The target was a flavin reductase from Paracoccaceae.

Target sequence: MHSQDFPTLDPMLFRSLIGRFATGVAVILAKDDDRPCGMTVNSLTSVSLDPTLLLFCARNESRSADTVLRVGRFSVNILKRDQTEISNAFSGRGDVASVPLLRDRGFLRLADASAVFLCDLHEVFPGGDHRIILGRPVHMEAPEGQVDPLLFIGGQYAQLPKPPTDRLTC

Starting binder sequence: MPIDVDKLEEDADELAEERREAGLDDPDKPLNPYYYVAYVAVQNGADHDEAKEAAYEIADRKGIEQPLDFFFQ

In silico complex, binder last:
């Protein structure tokens, strides 16, 4: 009788390889009484147009995600190229108290973002050591003009190349 | 249980080298070294928040501005 041992998948290799899939960066915000809470994610995914749904993933132990589930309301704040300090603050490396926030239609949100979705909690599914959290936007907006996103690829922040601005032809 | 950050960094560097020698990492695009710090901390019994703090302390010492990936969220 021959048996094959399949190699145990290496979670560190998984994180490295999945990191080749370039993403944006978003901050999920919710309010528990007077206390803001939030978490940086790059797992934001569009789900459905009818109804309009999005999702993100959070660790089972995430206290910010616990707040989202308890309150049933959250915002998705897609970050701009120059907002790495906000991303770091909501991922545990910085001061969340200095981040400019707004109240909007009963939601807590960033004052400035590439795009904002104000969401009712729709449904939650288990996903191993994470929760898959679906939201149903009830309001969405973006600033006027060109907005360059903050990117995440290869475990690093990245930005789109800027157009050349030093040409002397004008 | 306090984390010995110096020991942790040494253990994480050793793990990274062992994995590279075993062909388990891409030699042209190695993992960020402080992923190994966070990984070793969790293997040694730290919770994820403790592991993040230790990794960020080492990153600060080394002037590394890269984040951990967001699986720690």
């Amino acid at each position: 009788m021959h048996s094959q041992d399949f190699p145990t998948l290496d979670p560190m290799l998984f994180r490295s390889l999945i990191g080749r899939f370039a993403t944006g960066v978003a901050v999920i915000l919710a309010k528990d009484d007077d206390r803001p809470c939030g978490m940086t994610v790059n797992s934001l995914t569009s789900v459905s147009l009818d109804p309009t749904l999005l999702l993100f993933c959070a660790r089972n132990e995430s206290r910010s995600a616990d707040t989202v589930l308890r309150v049933g309301r959250f915002s998705v704040n897609i970050l701009k190229r120059d907002q790495t300090e906000i991303s770091n603050a909501f991922s545990g490396r910085g001061d969340v108290a200095s981040v400019p926030l707004l109240r909007d239609r009963g939601f807590l949100r960033l004052a400035d973002a590439s795009a904002v979705f104000l969401c009712d909690l729709h449904e939650v599914f288990p996903g191993g050591d994470h929760r898959i959290i679906l939201g149903r936007p009830v309001h969405m907006e973006a600033p006027e003009g060109q907005v360059d996103p903050l990117l995440f690829i290869g475990g690093q922040y990245a930005q789109l190349p800027k157009p050349p601005t030093d040409r002397l032809t004008c | 249980m306090p984390i010995d950050v110096d020991k942790l960094e040494e253990d994480a560097d050793e793990l990274a080298e062992e994995r590279r020698e075993a062909g388990l990492d891409d030699p042209d695009k190695p993992l960020n070294p402080y992923y190994y710090v966070a990984y070793v901390a969790v293997q040694n019994g730290a919770d994820h928040d403790e592991a993040k703090e230790a990794a960020y302390e080492i990153a600060d010492r080394k002037g590394i501005e890269q984040p951990l990936d967001f699986f720690f969220q």

Every structure and binding outcome here comes from computation rather than experiment.

The first variant combined L68H and F71T in the binder's C-terminal tail. L68 had only grazed target F152, whereas F71 lay against target F14, R15 and I18 and hydrogen-bonded through its backbone to H130. Predicted binding dropped relative to the starting design, which remained the baseline. The variant could not be placed reliably on the target. Making two greasy side chains polar may have cost too much buried surface, though neither swap could be blamed alone.

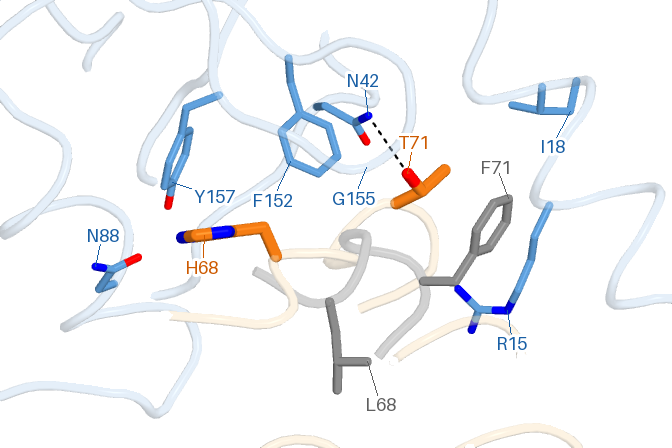
Binder swaps F71T and L68H near target R15, I18 and F152, with old side chains gray, new ones orange and target residues blue. In every panel, a dashed line is a polar contact in that particular model; the text counts only contacts that most of the models share.

Next came Y34H, D49N, F71I and F72K. Y34, in helix 2, had brushed target R93, and D49, in helix 3, had a salt bridge to target R59. F72 rested on target R15, as F71 did, and its backbone bonded to R59. After these swaps, the modelled binder held on about as tightly as the baseline, which was kept. H34 and N49 made no lasting contacts, K72 made only glancing ones, and I71 settled against target V41. Elsewhere, binder R19 and L31 gained packing on target M12 and R15, and binder N32 bonded to the backbone of target G155. These gains perhaps offset the losses, including some at binder D69, F70 and Q73.

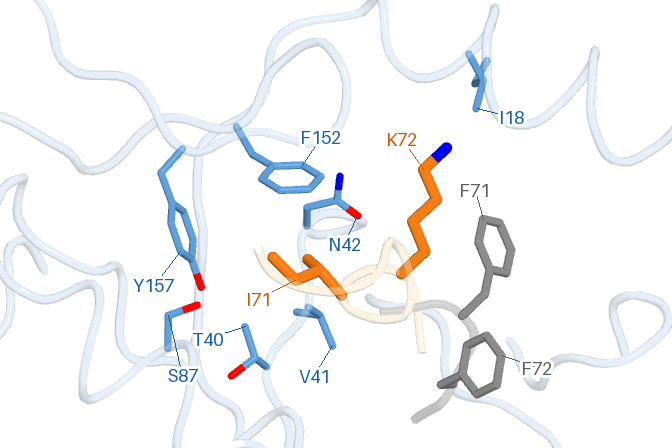
F71I and F72K with target I18, V41 and N42, the old binder overlaid on the new pose.

Another variant carried R19V, D49F, D60N and Q73V. Binder R19, D49 and D60 had formed salt bridges with target D10, R59 and R93, respectively, while the terminal Q73 hydrogen-bonded to the backbone of target T40, F90 and R59. Affinity was predicted to fall, and no dependable binding mode emerged. Removing three charge pairs and a polar side chain at once was plausibly too much.

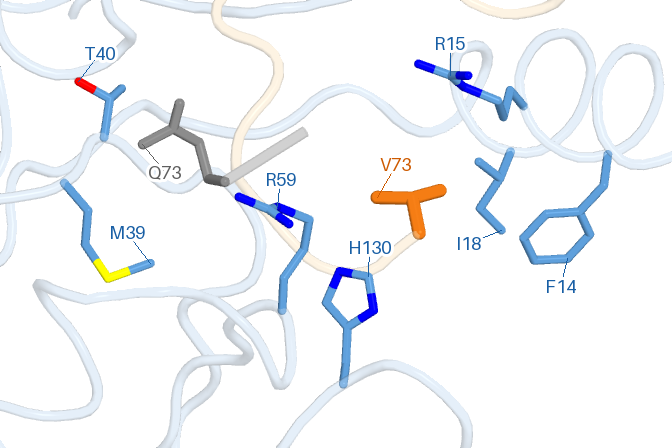
Q73V overlaid on the baseline pose, near target M39, T40 and R59.

D49E, A59R, I64M and Q66F were tried together. Beyond D49's bridge to target R59, these positions centred on target R93: A59 skimmed it, and I64 and Q66 bonded to it through their backbones, with Q66 also touching target Q156. Computed binding weakened, and the pose became uncertain. Placing an arginine beside target R93 could have introduced repulsion, although the other swaps clouded that reading.

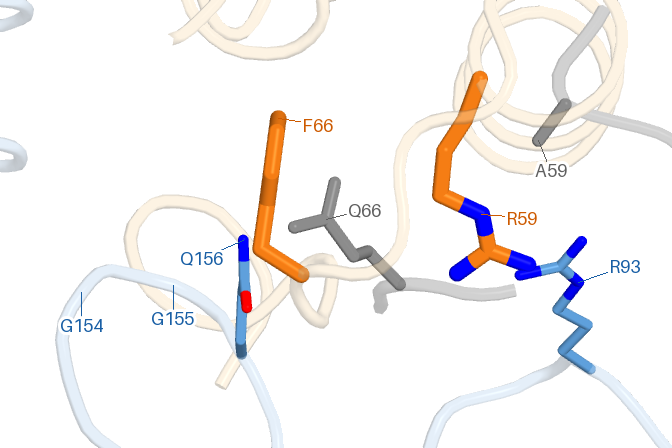
Q66F and A59R overlaid on the baseline pose, with target R93, G155 and Q156.

L68H was then paired with D69L. Both binder positions had been near target F152, and D69 also formed a salt bridge with target R15. With this pair, the binder was expected to hold more loosely than the baseline, and its position was unresolved. Leucine could not replace the charge pairing, but L68H was common to two weaker variants and may have contributed too.

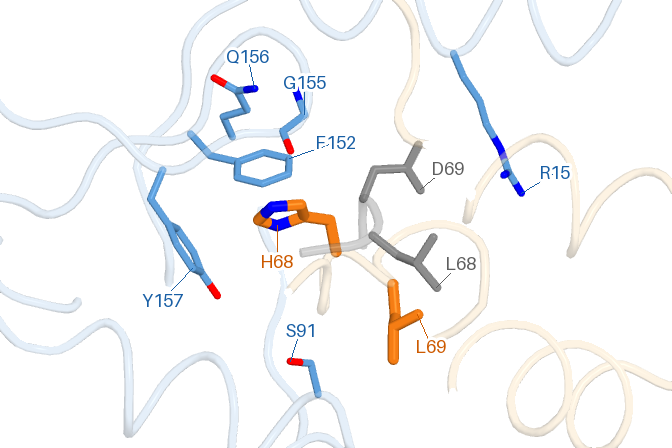
L68H and D69L beside target R15, F152 and Y157.

The following variant held L31P, Y39F, D49E and D60R. Binder L31 had leaned on target M12 and S16, Y39 on M12, and the two aspartates had paired with target R59 and R93. Its predicted affinity fell, with no trustworthy pose. D60R was a natural suspect, because it put a positive charge where an acid had met an arginine; proline might also have distorted the loop at 31.

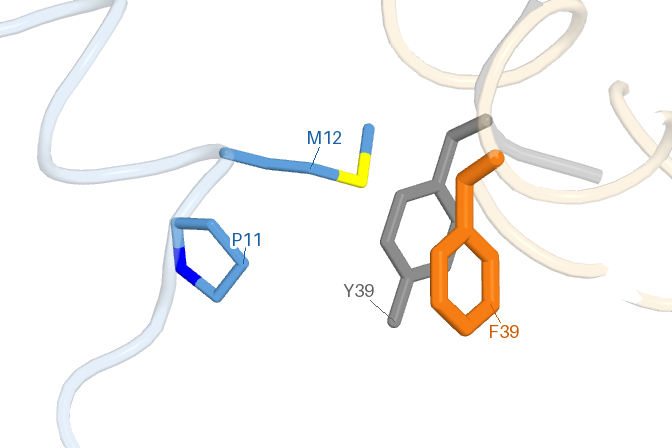
Y39F overlaid on the baseline pose, next to target P11 and M12.

K29H, Y35R, D49I and A59V mostly altered the fringe. K29 had no persistent partner, Y35 lightly touched target M12 and G155, and A59 was just within reach of target R93; only D49 had a salt bridge. Modelled binding declined, and the docking was unreliable. Losing that bridge seemed an incomplete explanation, since the variant containing D49N had lost it without an overall cost.

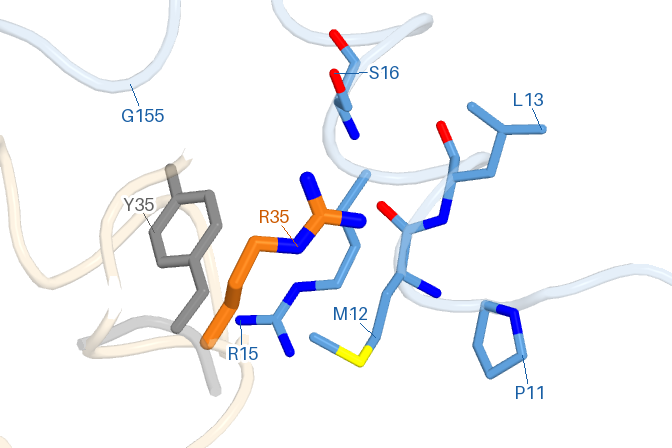
Y35R overlaid on the baseline pose, among target M12, R15 and G155.

Y35Q and D69W replaced that lightly engaged tyrosine and the aspartate paired with target R15. Afterwards, the predicted grip was looser than the baseline's, with no settled arrangement. As with D69L, a hydrophobic residue had displaced the acid, which suggested that charge served better than bulk there. The starting design was still the baseline.

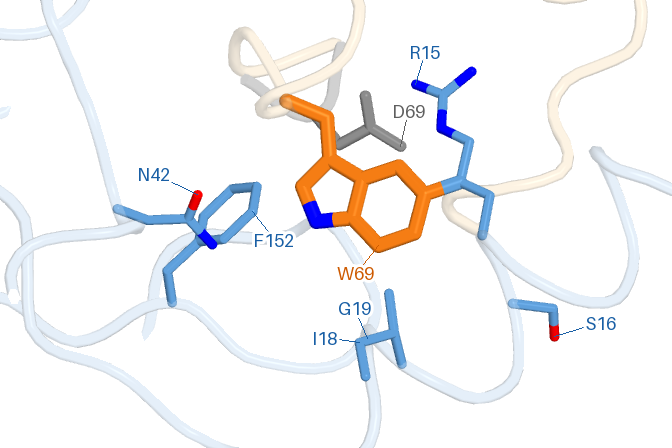
D69W with target R15, I18 and F152.

The next set was K29A, Y56W, F70I and F71T. K29 had been free of steady contacts, and Y56, in helix 3, lay on target G92 and R93. F70 nestled among target V25, T40, V41, N42, S91 and F152, beside F71 on target F14, R15 and I18. Affinity was predicted to rise, and this variant became the baseline.

A29 touched target R20 and made a backbone hydrogen bond to S16. The larger ring of W56 kept the tyrosine's partners and extended to target N88. I70 still packed against target V25, T40, N42 and F152, while T71 traded aromatic packing for hydrogen bonds to target N42 and, through its backbone, R15. Binder I64 and Q66 lost their bonds to target R93. Broader coverage at 29 and 56 may have driven the gain, but no swap was isolated.

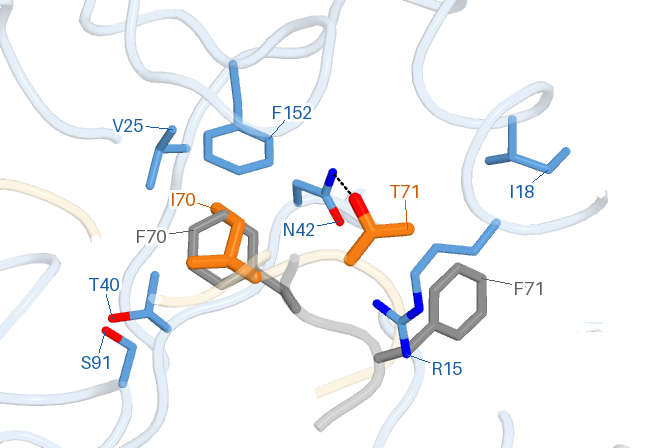
F70I and F71T among target R15, V25, T40, N42 and F152.

On this baseline, D25K and W56D were tried. Binder D25 had no regular contact, while W56 covered target N88, G92 and R93. Computed binding dropped sharply, and no credible pose remained. An aspartate might in principle have paired with R93, but it offered little of the flat surface that tyrosine and tryptophan had laid over this loop.

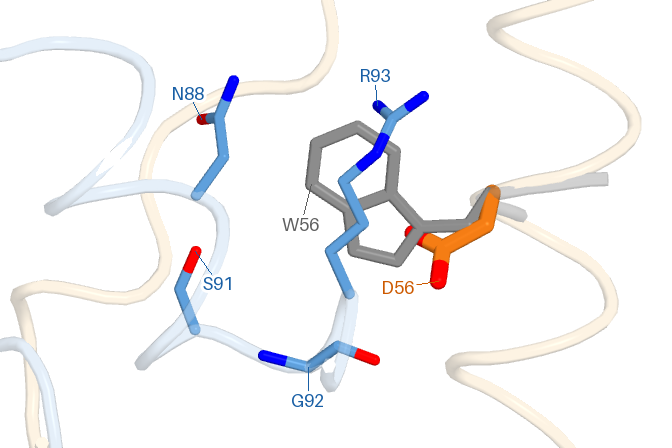
W56D overlaid on the baseline pose, facing target N88, G92 and R93.

R19E and D69S each changed a charged contact. Binder R19, in helix 1, had bridged to target D10 and packed on M12, and D69 had paired with target R15. After the swaps, the binder was predicted to hold far more loosely and could not be positioned with confidence. Two salt bridges were probably lost together, with E19 liable to repel target D10.

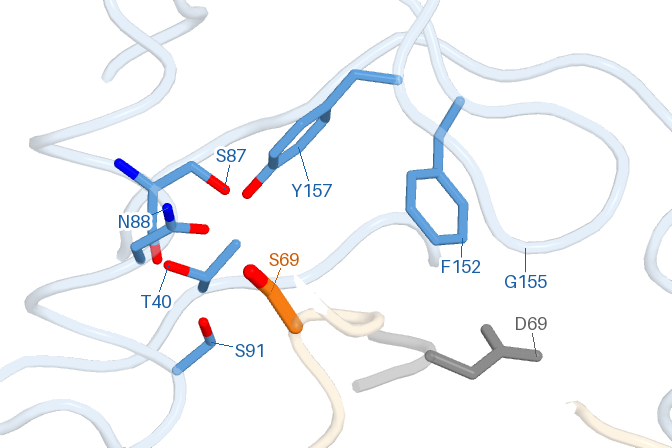
D69S overlaid on the baseline pose, with target S91, F152 and Y157.

A29S, N32D, D60E and E65S were chemically modest swaps. A29 had contacted target S16 and R20, N32 had bonded to the backbone of target G155, D60 had paired with target R93, and E65 had brushed target T84 and N88. Expected affinity fell, leaving the pose in doubt. Aspartate lacks asparagine's side-chain hydrogen-bond donor, which might have mattered at G155, but the contacts did not single out a cause.

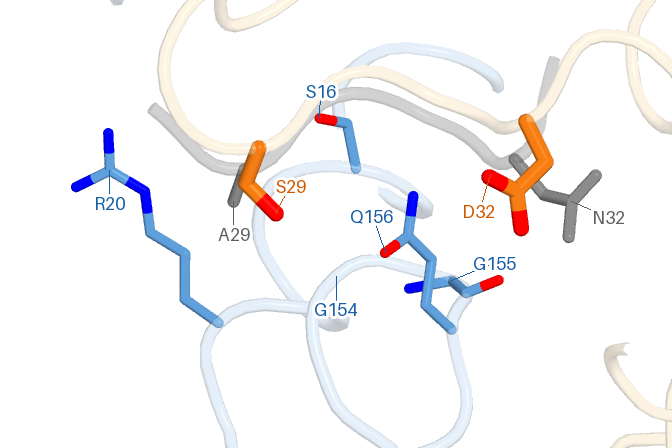
A29S and N32D overlaid on the baseline pose, near target S16, R20 and G155.

Then came L15W, L24I, D60E and I70L. L15 had no stable target contact, L24 glanced off target Q4 and L13, D60 met target R93, and I70 sat in the pocket around target V25 and F152. Binding fell steeply in the prediction, without a well-defined complex. The contacts did not readily explain so large a loss. The pocket, which had accepted phenylalanine and isoleucine, might have been sensitive to branching, or W15 might have disturbed the binder's fold.

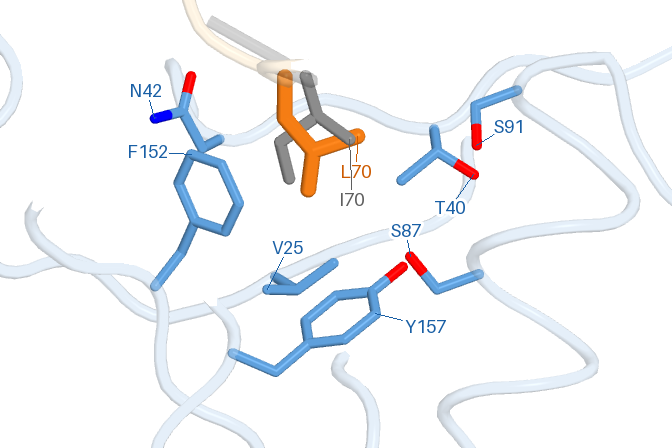
I70L amid target V25, T40, N42 and F152.

A further variant introduced R19H, D28W, L31W and E65Y. Binder R19 and D28 had formed salt bridges with target D10 and R20, L31 had fitted against target M12, R15 and S16, and E65 had only slight contacts. The modelled hold became much looser than the baseline's, and the placement was unreliable. Two weakened charge pairs and crowding by large rings were both plausible causes.

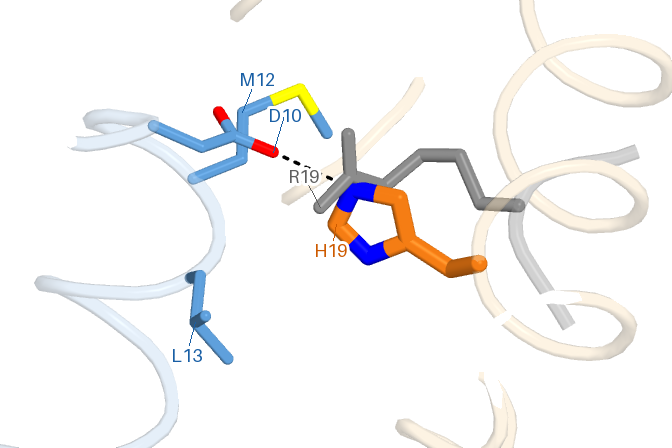
R19H beside target D10, M12 and L13.

N32F and Q73E altered two amides. N32 had bonded to target G155, and Q73 had packed on target S91, with backbone bonds to R59 and H130. Predicted affinity fell a long way, and no clear pose was found. Phenylalanine could not supply a side-chain hydrogen bond, and glutamate added a charge beside the terminal carboxylate, perhaps a costly one to bury.

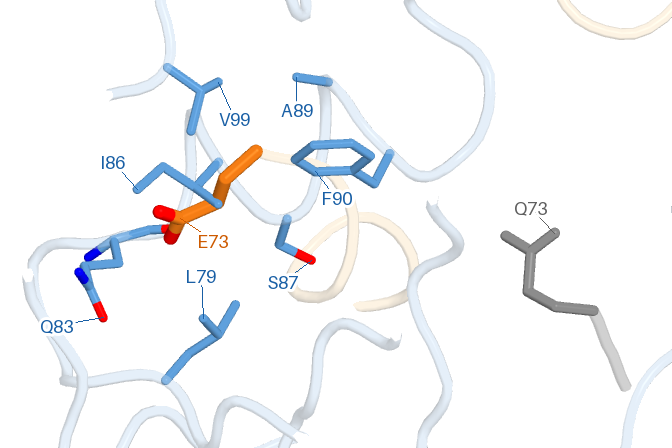
Q73E overlaid on the baseline pose, with target I86, S87 and F90.

E10S was combined with T71F. E10, in helix 1, had no steady partner, while T71 hydrogen-bonded to target R15 and N42. Computed binding rose greatly, making this the new baseline. S10 stayed clear of the target, whereas the restored F71 packed on target R15 and H130 and regained its backbone bond to H130. Binder P33 and Y36 also gained packing on target M12 and P11, and Y39 a backbone bond to target R59, although Y35 lost contacts. The ring was the likelier source of the gain, suggesting that the earlier improvement had come despite F71T, but an indirect effect of E10S could not be excluded.

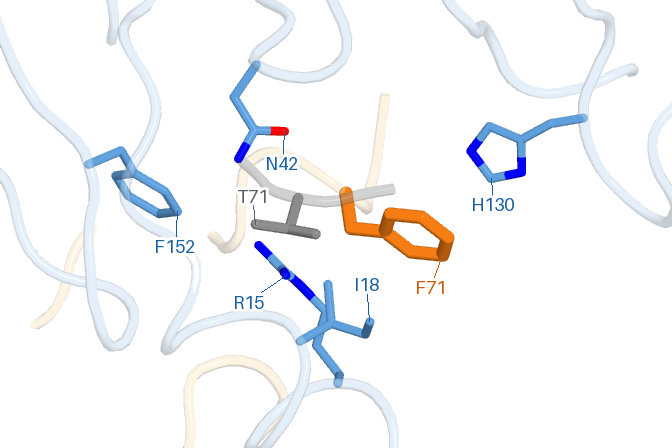
T71F with target R15, I18 and H130.

That variant was the best overall, with a confidently modelled interface and far better predicted binding than the start. It differed by E10S, K29A, Y56W and F70I.

Final binder sequence: MPIDVDKLESDADELAEERREAGLDDPDAPLNPYYYVAYVAVQNGADHDEAKEAAWEIADRKGIEQPLDIFFQ

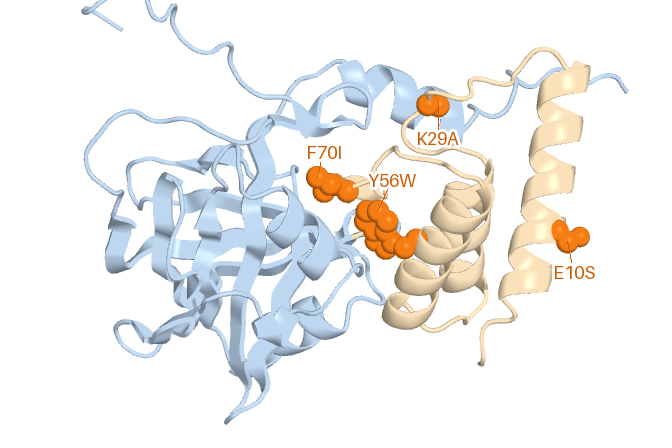
The final complex, with the target pale blue, the binder pale orange and side chains that differ from the start as orange spheres.

Taken together, the predictions favored a hydrophobic tail anchor, with isoleucine at binder position 70 against target V25, T40, V41, N42 and F152, and phenylalanine at 71 against target R15 and H130. They also favored a broad aromatic at 56 over target N88, G92 and R93, and an uncharged glutamine at 73 beside target T40 and S91. Around these, the best model paired binder R19 with target D10, D60 with target R93, D69 with target R15, and D47 and D49 with target R63, while binder P33 and Y36 covered target M12. The changes to avoid were reversing the charge at 19 or 60, removing the acid at 69, shrinking 56, placing histidine at 68, and adding bulky rings to the loop from 28 to 32, though each was seen only in company with other swaps.